Student: The target is a bacterial phosphoribosyl-ATP pyrophosphatase, with this sequence: MTEQNHILDAVYGVILARKATQTENSYTASLMRKGLDSVLKKVGEEATELVIAGKGGVADEVVYEAADLFFHTLLLLSYQDIPLERVYTELRRRFGISGIDEKNSRTT

The starting design is an 80-residue minibinder: SAEEREAASERRVFRQMLREFRQARRENPHDAEGGERALREIVERTLRENPLSPLIRPLFELNLAIYLADHRAQVAAAAQ

Predicted complex (target, then binder):
Amino acid sequence: MTEQNHILDAVYGVILARKATQTENSYTASLMRKGLDSVLKKVGEEATELVIAGKGGVADEVVYEAADLFFHTLLLLSYQDIPLERVYTELRRRFGISGIDEKNSRTT
Amino acid sequence: SAEEREAASERRVFRQMLREFRQARRENPHDAEGGERALREIVERTLRENPLSPLIRPLFELNLAIYLADHRAQVAAAAQ
């Protein structure tokens, strides 16, 4: 079994599982139980943190805050039942990349 | 560098402001006007007491707007 999934797919899968279980000891489930506004609040907060980290230019801080923003963006997608694959499809559309193009590149 | 120190300071100020926002929300579950006043006072004091770059100041105000909306929703839910 070859590991071809991106780490974001794995994180999204964990988020979906925790959403389904709704356990009180899960940050994901707890935030979702508070409602959409709580999830949106975290996205705004982490975006602000990333902007500040970017001003500072310390790579580790930028990486940390970018990961936090990605995580909370995935939380929002899950909360609204938007498959992560739809984001990938939109990015591929903007940059002309598809699974077929990737396979053809490998054969040449 | 001066940029690193400024960013570190702004991050500390922002995180403290958010902690105060969360406390104000917890303390005012049924008081719309009191909670809004507390949130605005937190931002006003934060902006007055801390030098923030022109880029960052509007983001602090954006987070105030988010928390004001959240507080109004909290009070409305508690009234039901």
């Amino acid at each position: 079994m070859t590991e071809q999934n991106h780490i974001l797919d794995a994180v999204y899968g964990v988020i979906l599982a925790r959403k389904a279980t709704q356990t009180e000891n899960s940050y994901t489930a707890s935030l979702m139980r508070k409602g959409l506004d709580s999830v949106l609040k975290k996205v705004g907060e982490e975006a602000t943190e990333l902007v500040i980290a970017g001003k500072g230019g310390v790579a580790d801080e930028v990486v940390y805050e970018a990961a936090d923003l990605f995580f909370h963006t995935l939380l929002l997608l899950s909360y609204q039942d938007i498959p992560l694959e739809r984001v990938y499809t939109e990015l591929r559309r903007r940059f002309g990349i598809s699974g077929i193009d990737e396979k053809n590149s490998r054969t040449t | 560098s001066a940029e690193e120190r400024e960013a570190a300071s702004e991050r500390r100020v922002f995180r403290q402001m958010l902690r105060e926002f969360r406390q104000a929300r917890r303390e005012n579950p049924h008081d719309a006007e009191g909670g809004e006043r507390a949130l605005r006072e937190i931002v006003e004091r934060t902006l007055r007491e801390n030098p923030l770059s022109p880029l960052i100041r509007p983001l602090f105000e954006l987070n105030l707007a988010i928390y004001l909306a959240d507080h109004r929703a909290q009070v409305a839910a508690a009234a039901q």

Where do the two meet?

Tutor: On a mostly helical stretch of the target, from Lys34 to Glu65. All structures and binding outcomes here are computed predictions, and none comes from an experiment. The target offers a largely nonpolar patch at Thr48, Val51 and Ile52, among charged residues including Asp37, Lys41, Glu45, Glu49, Lys55, Glu61 and Glu65. The binder covers this surface with its first and third helices and a loop. Each mutant is built on the best design so far, the working design, and compared with it.

Student: What does p.Phe14Leu do, in the binder's first helix?

Tutor: It is predicted to be damaging. Phe14 rests against the target's Thr48, Glu49 and Ile52, and with leucine there the binder cannot be placed reliably. Leucine is still hydrophobic, so the likely loss is the reach and broad face of the ring.

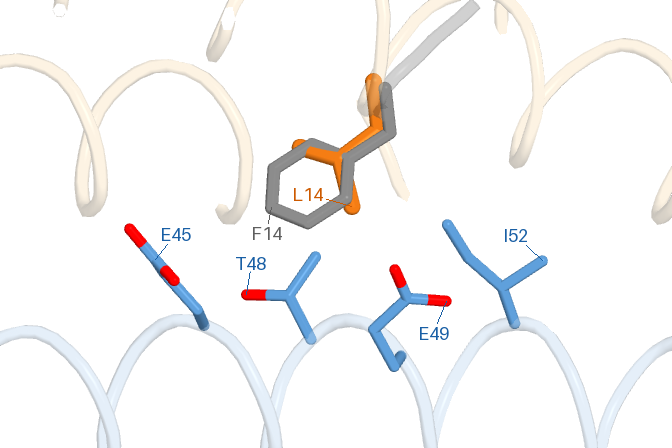
The binder's p.Phe14Leu is shown with the old side chain in gray, the new one in orange, and target residues Glu45, Thr48, Glu49 and Ile52 in blue. Only one of the repeated predictions is pictured each time, with dashes for its possible hydrogen bonds; the description keeps to bonds found in a majority of the models.

Student: And next door, p.Arg15Leu?

Tutor: That is predicted to be tolerated, with no real change, so the working design keeps arginine. Arg15 forms salt bridges with the target's Glu49 and Glu65, whereas leucine only grazes Glu49. The bridge from binder Arg11 to target Glu61 also disappears. These charge pairs apparently add little, perhaps because water competes for them.

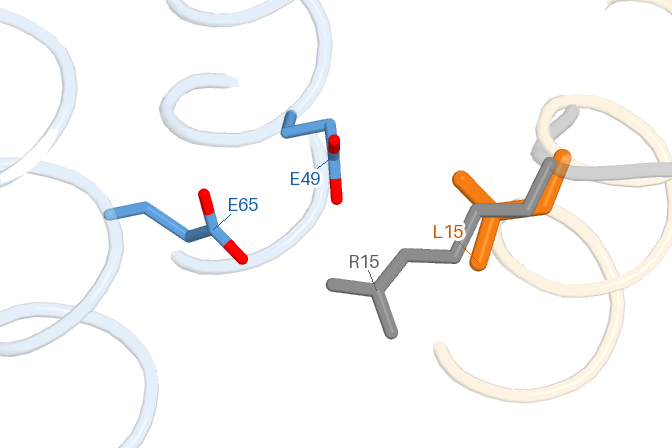
Target residues Glu49 and Glu65 appear beside p.Arg15Leu.

Student: How about p.Ser53Asp, in the binder's loop?

Tutor: It too is predicted to be tolerated, and it is not carried forward. Serine's hydrogen bond to the target's Lys55 becomes a salt bridge with some side-chain packing. That lysine already pairs with the binder's Glu6 and Glu10, which may leave little for another acid to gain.

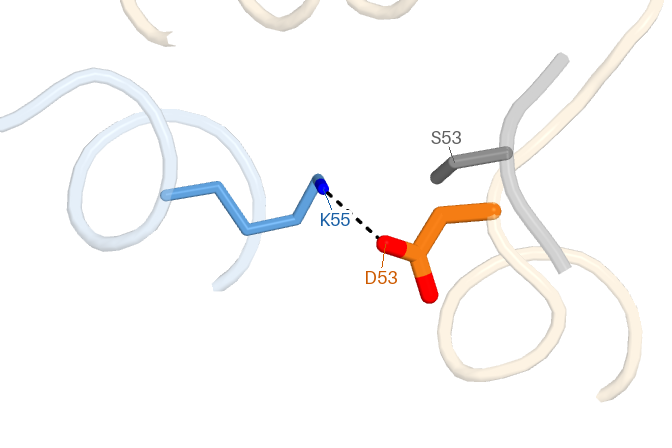
The loop substitution p.Ser53Asp is drawn with the target's Lys55.

Student: What happens with p.Leu18Glu and p.Ala73Leu together?

Tutor: The pair is predicted to be damaging. In the working design, Leu18 of the first helix lies against the target's Glu45, while Ala73 of the third hardly reaches the target's Asp37. The mutant has no dependable bound arrangement. Repulsion between the new glutamate and Glu45 is plausible, but so is a poor fit of leucine beside Asp37, and this mutant cannot separate them.

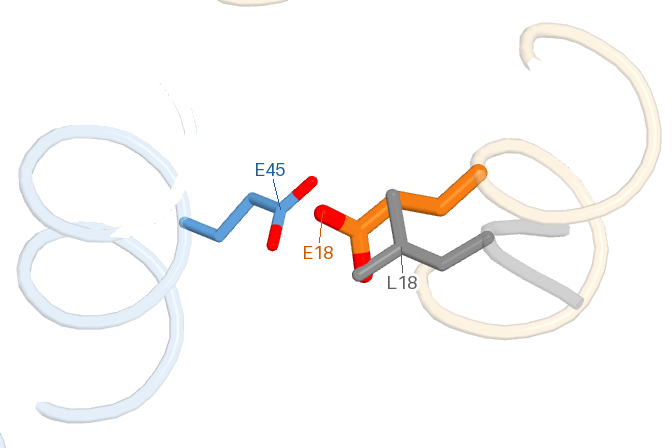
This view shows p.Leu18Glu and the target's Glu45.

Student: What about p.Phe14Ile?

Tutor: Damaging, according to the prediction, and the binder's placement becomes uncertain. Isoleucine is hydrophobic, but it branches close to the backbone and probably cannot spread across the target's Thr48, Glu49 and Ile52 as the ring does.

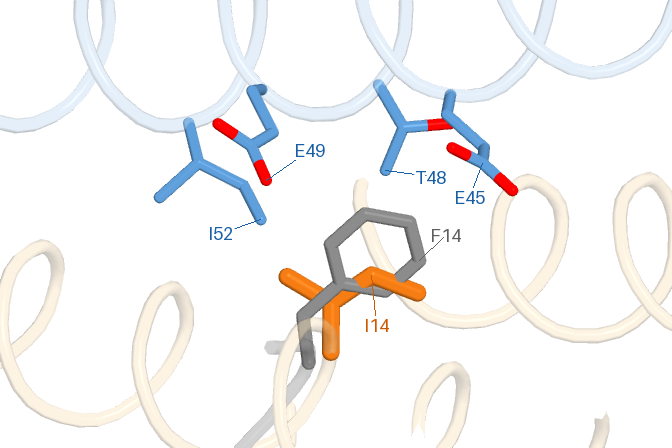
Around p.Phe14Ile are the target's Glu45, Thr48, Glu49 and Ile52.

Student: And p.Phe14Thr, which brings a hydroxyl?

Tutor: Threonine is also predicted to be damaging. No trustworthy complex emerges to show whether the hydroxyl finds a partner. Such a short side chain would presumably leave the target surface around Ile52 uncovered, and threonine also tends to be less comfortable in a helix.

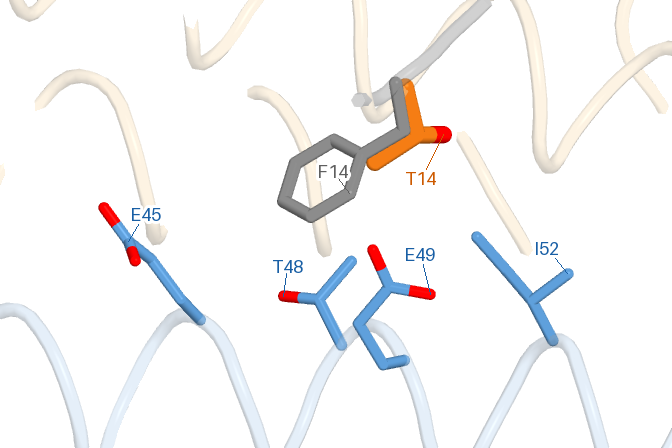
The substitution p.Phe14Thr is shown with target residues Glu45, Thr48, Glu49 and Ile52.

Student: Suppose p.Phe14Thr comes with p.Arg15Lys?

Tutor: That combination is predicted to be damaging, and it leaves the binding geometry unresolved. Lysine retains the positive charge facing the target's Glu49 and Glu65, but the ring is still missing. Since threonine alone is unfavorable, it could account for the result without any harm from lysine.

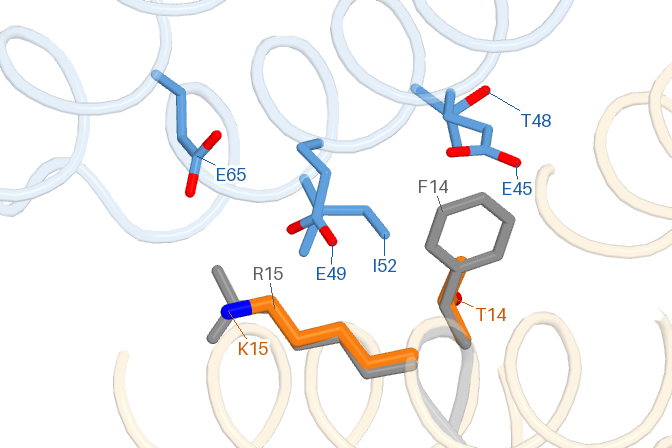
The mutant carrying p.Phe14Thr and p.Arg15Lys is laid onto the working design's pose, with target residues Glu45, Thr48, Glu49, Ile52 and Glu65.

Student: There are target glutamates near binder position 14. How does p.Phe14Lys fare?

Tutor: It is predicted to be damaging. Lysine could in principle pair with the target's Glu45 or Glu49, but there is no convincing bound structure to support that. As with the other replacements, the simplest inference is that this spot prefers a broad, flat, nonpolar side chain. The working design is still the starting sequence.

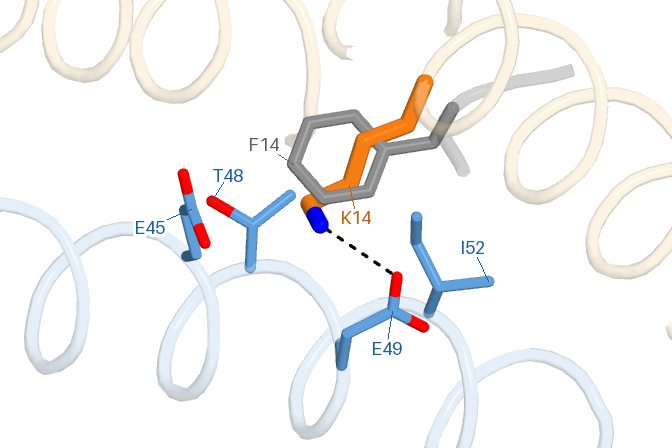
Target residues Glu45, Thr48, Glu49 and Ile52 surround p.Phe14Lys.

Student: What do p.Glu4Arg and p.Ala73Ser do together?

Tutor: They are predicted to be advantageous, and both enter the working design. In the first helix, Arg4 touches the target's Val58, as glutamate does before it. Ser73 now sits against the target's Asp37 and hydrogen bonds to it. Nearby, binder Asp70 gains hydrogen bonds to the side chain and backbone of target Ser38, and binder Tyr67 settles against target Glu45. The binder's Arg25 is no longer close to the like charge of target Lys41, although its Ile56 loses touch with target Lys55. The new polar network is an attractive explanation, but neither substitution is tested alone, so the credit stays with the pair.

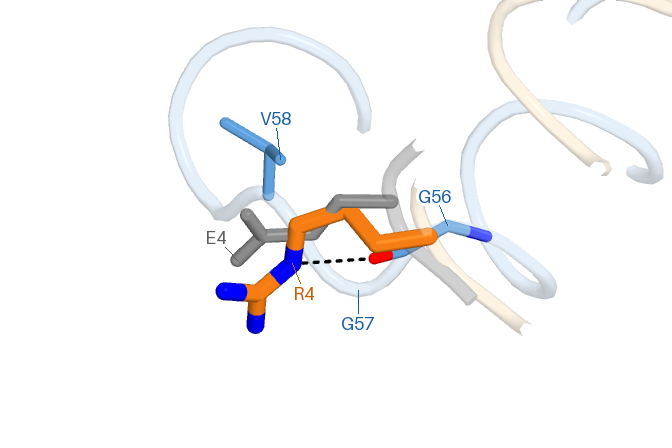
The substitution p.Glu4Arg appears with the target's Gly56, Gly57 and Val58.

Student: In the third helix, what is the effect of p.Asp70Leu?

Tutor: It is predicted to be severely damaging. Asp70 nestles among the target's Asp37, Ser38 and Lys41, hydrogen bonding to the serine and forming a salt bridge with the lysine. Leucine is similar in size but can do neither, and the mutant finds no reliable position. It would probably cover polar groups while offering them no partner.

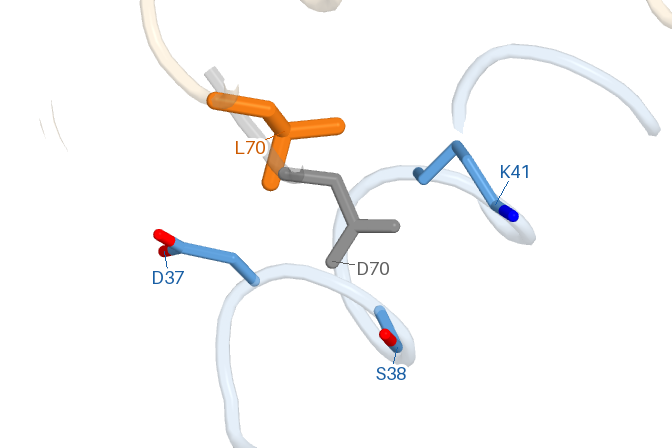
The target's Asp37, Ser38 and Lys41 are drawn around p.Asp70Leu.

Student: And p.Glu6Trp combined with p.Asn63Leu?

Tutor: Together they are predicted to be severely damaging. The mutant gives up the salt bridge from Glu6 in the first helix to target Lys55, and the hydrogen bond from Asn63 in the third to target Thr48. Its complex is too uncertain to interpret, so either loss, or the bulk of tryptophan, could be responsible.

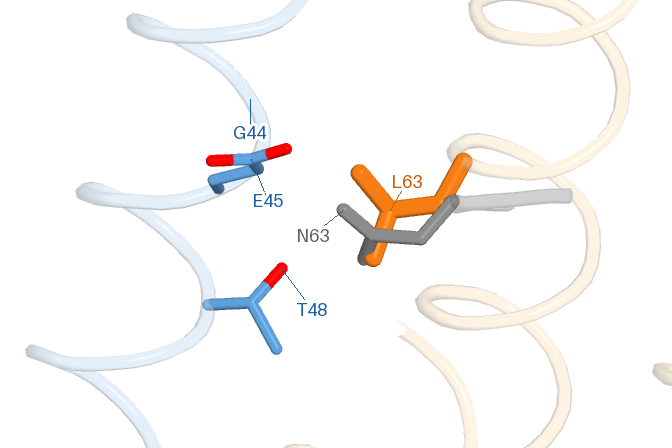
This view shows p.Asn63Leu with target residues Gly44, Glu45 and Thr48.

Student: What about p.Asn63Lys by itself?

Tutor: That substitution alone is predicted to be severely damaging, with no credible placement of the binder. Asparagine's compact amide seems well matched to the target's Thr48, whereas lysine is longer and charged and may not fit between the helices. This makes position 63 a reasonable suspect in the previous mutant, without clearing the tryptophan.

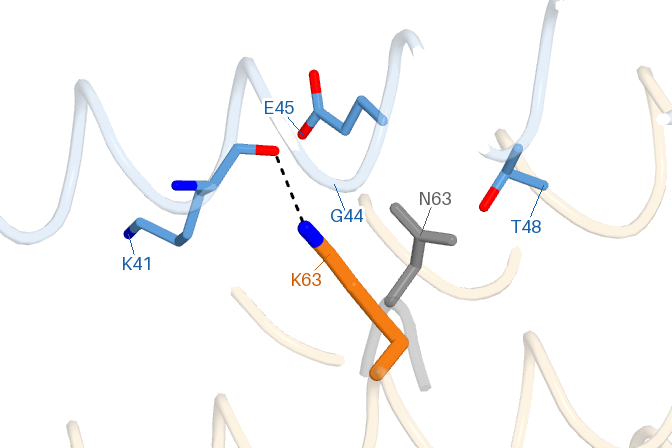
Target residues Lys41, Gly44, Glu45 and Thr48 accompany p.Asn63Lys.

Student: Back in the first helix, how does p.Leu18Thr do?

Tutor: The prediction is that it is tolerated, about level with the working design, which keeps leucine. Threonine only brushes the target's Glu45. Binder Phe14 picks up contact with that glutamate as binder Tyr67 loses its packing there, and binder Gln74 meets target Lys34. Close packing from position 18 therefore seems dispensable, though a neutral replacement says little about an acidic one.

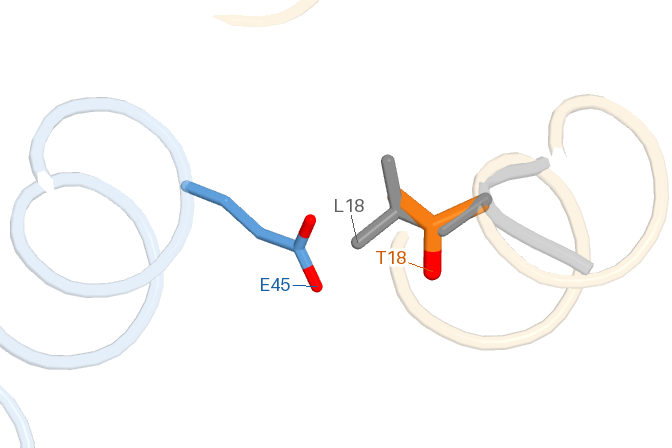
The target's Glu45 is shown next to p.Leu18Thr.

Student: What does p.Leu59Phe do in the third helix?

Tutor: It is predicted to be damaging. Leu59 fits against the target's Thr48 and Val51, and with phenylalanine the bound arrangement becomes doubtful. The ring may be too large or rigid for that space. Binder positions 14 and 59 face the same patch, yet they appear to need different shapes.

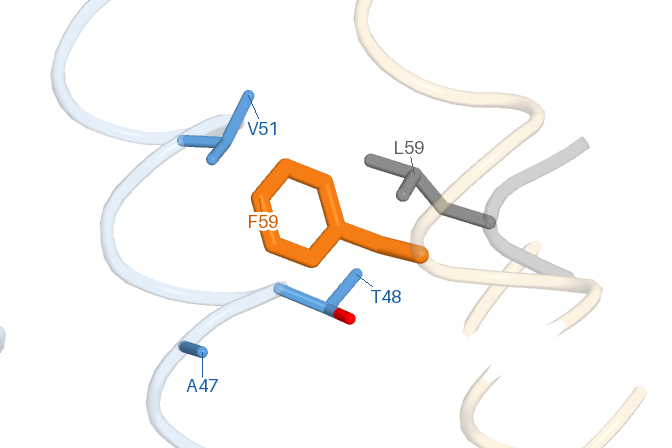
The substitution p.Leu59Phe is drawn with target residues Ala47, Thr48 and Val51.

Student: And p.Ile66Leu, further along that helix?

Tutor: This one is predicted to be strongly advantageous, and it joins the working design. Isoleucine lies against the target's Lys41, while leucine keeps that contact and also reaches Gly44. Packing against target Glu45 passes from binder Tyr67 to Phe14. Glycine leaves a shallow hollow on a helix, which leucine, branching further from the backbone, may fill better. Leucine also favors helix formation more than isoleucine does, which might help explain a large gain from a modest change in contacts.

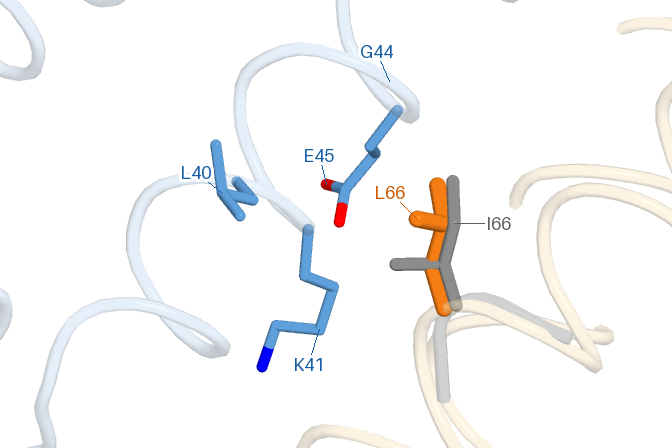
Around p.Ile66Leu are the target's Leu40, Lys41, Gly44 and Glu45.

Student: What happens at its neighbor with p.Tyr67Thr?

Tutor: The mutant is predicted to be advantageous and becomes the working design. Tyr67 leans on the target's Lys41 and hydrogen bonds to Glu45, whereas threonine scarcely reaches Lys41. Binder Asp70 loses its salt bridge to that lysine, and binder Arg25 is again near it. Packing is also lost from binder Arg11 to target Glu61 and from binder Phe14 to target Glu45. In return, binder Gln74 gains a hydrogen bond to the backbone of target Lys34. Removing a bulky ring may let the helix settle, but the contacts do not clearly explain the gain.

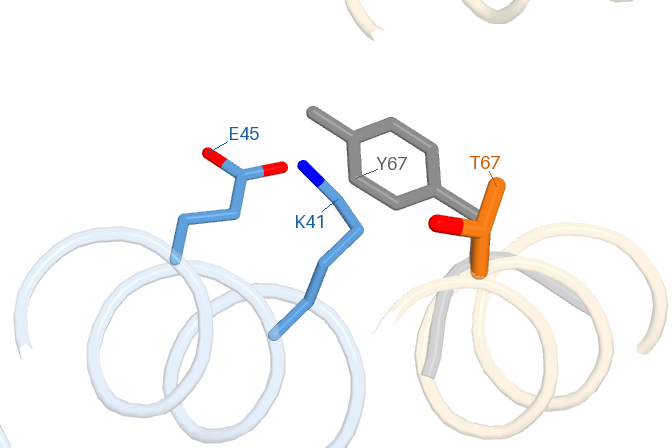
The target's Lys41 and Glu45 appear with p.Tyr67Thr.

Student: Which design ranks best overall?

Tutor: The one carrying p.Glu4Arg, p.Ile66Leu, p.Tyr67Thr and p.Ala73Ser. It is predicted to bind far better than the start, and its interface is modelled with confidence. Its sequence is: SAERREAASERRVFRQMLREFRQARRENPHDAEGGERALREIVERTLRENPLSPLIRPLFELNLALTLADHRSQVAAAAQ

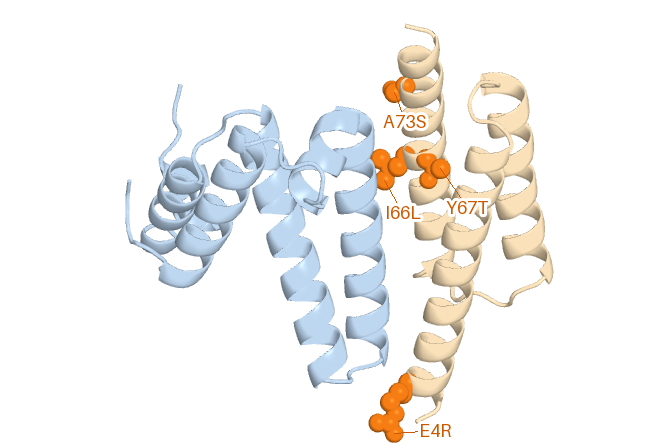
The whole final complex is shown with the target in pale blue, the binder in pale orange, and the side chains that differ from the start as orange spheres.

Student: So what does this target want from a binder?

Tutor: The predictions favor nonpolar side chains of particular shapes: an aromatic ring at binder position 14 over the target's Thr48, Glu49 and Ile52, leucine at 59 against Thr48 and Val51, and leucine at 66 beside Lys41. They also favor short polar residues along the binder's third helix, with Asn63 bonding to target Thr48, Asp70 bonding to target Ser38, and threonine over tyrosine at 67. Binder Ser73, facing target Asp37, and Arg4, facing target Val58, are supported only as a pair.

Binder positions 15, 18 and 53 look more forgiving, though glutamate at 18 together with leucine at 73 is disfavored. The predictions argue against giving up the ring at 14 or adding one at 59, and most strongly against replacing the compact hydrogen-bonding side chains at 63 and 70 with greasy ones or, at 63, a long charged one.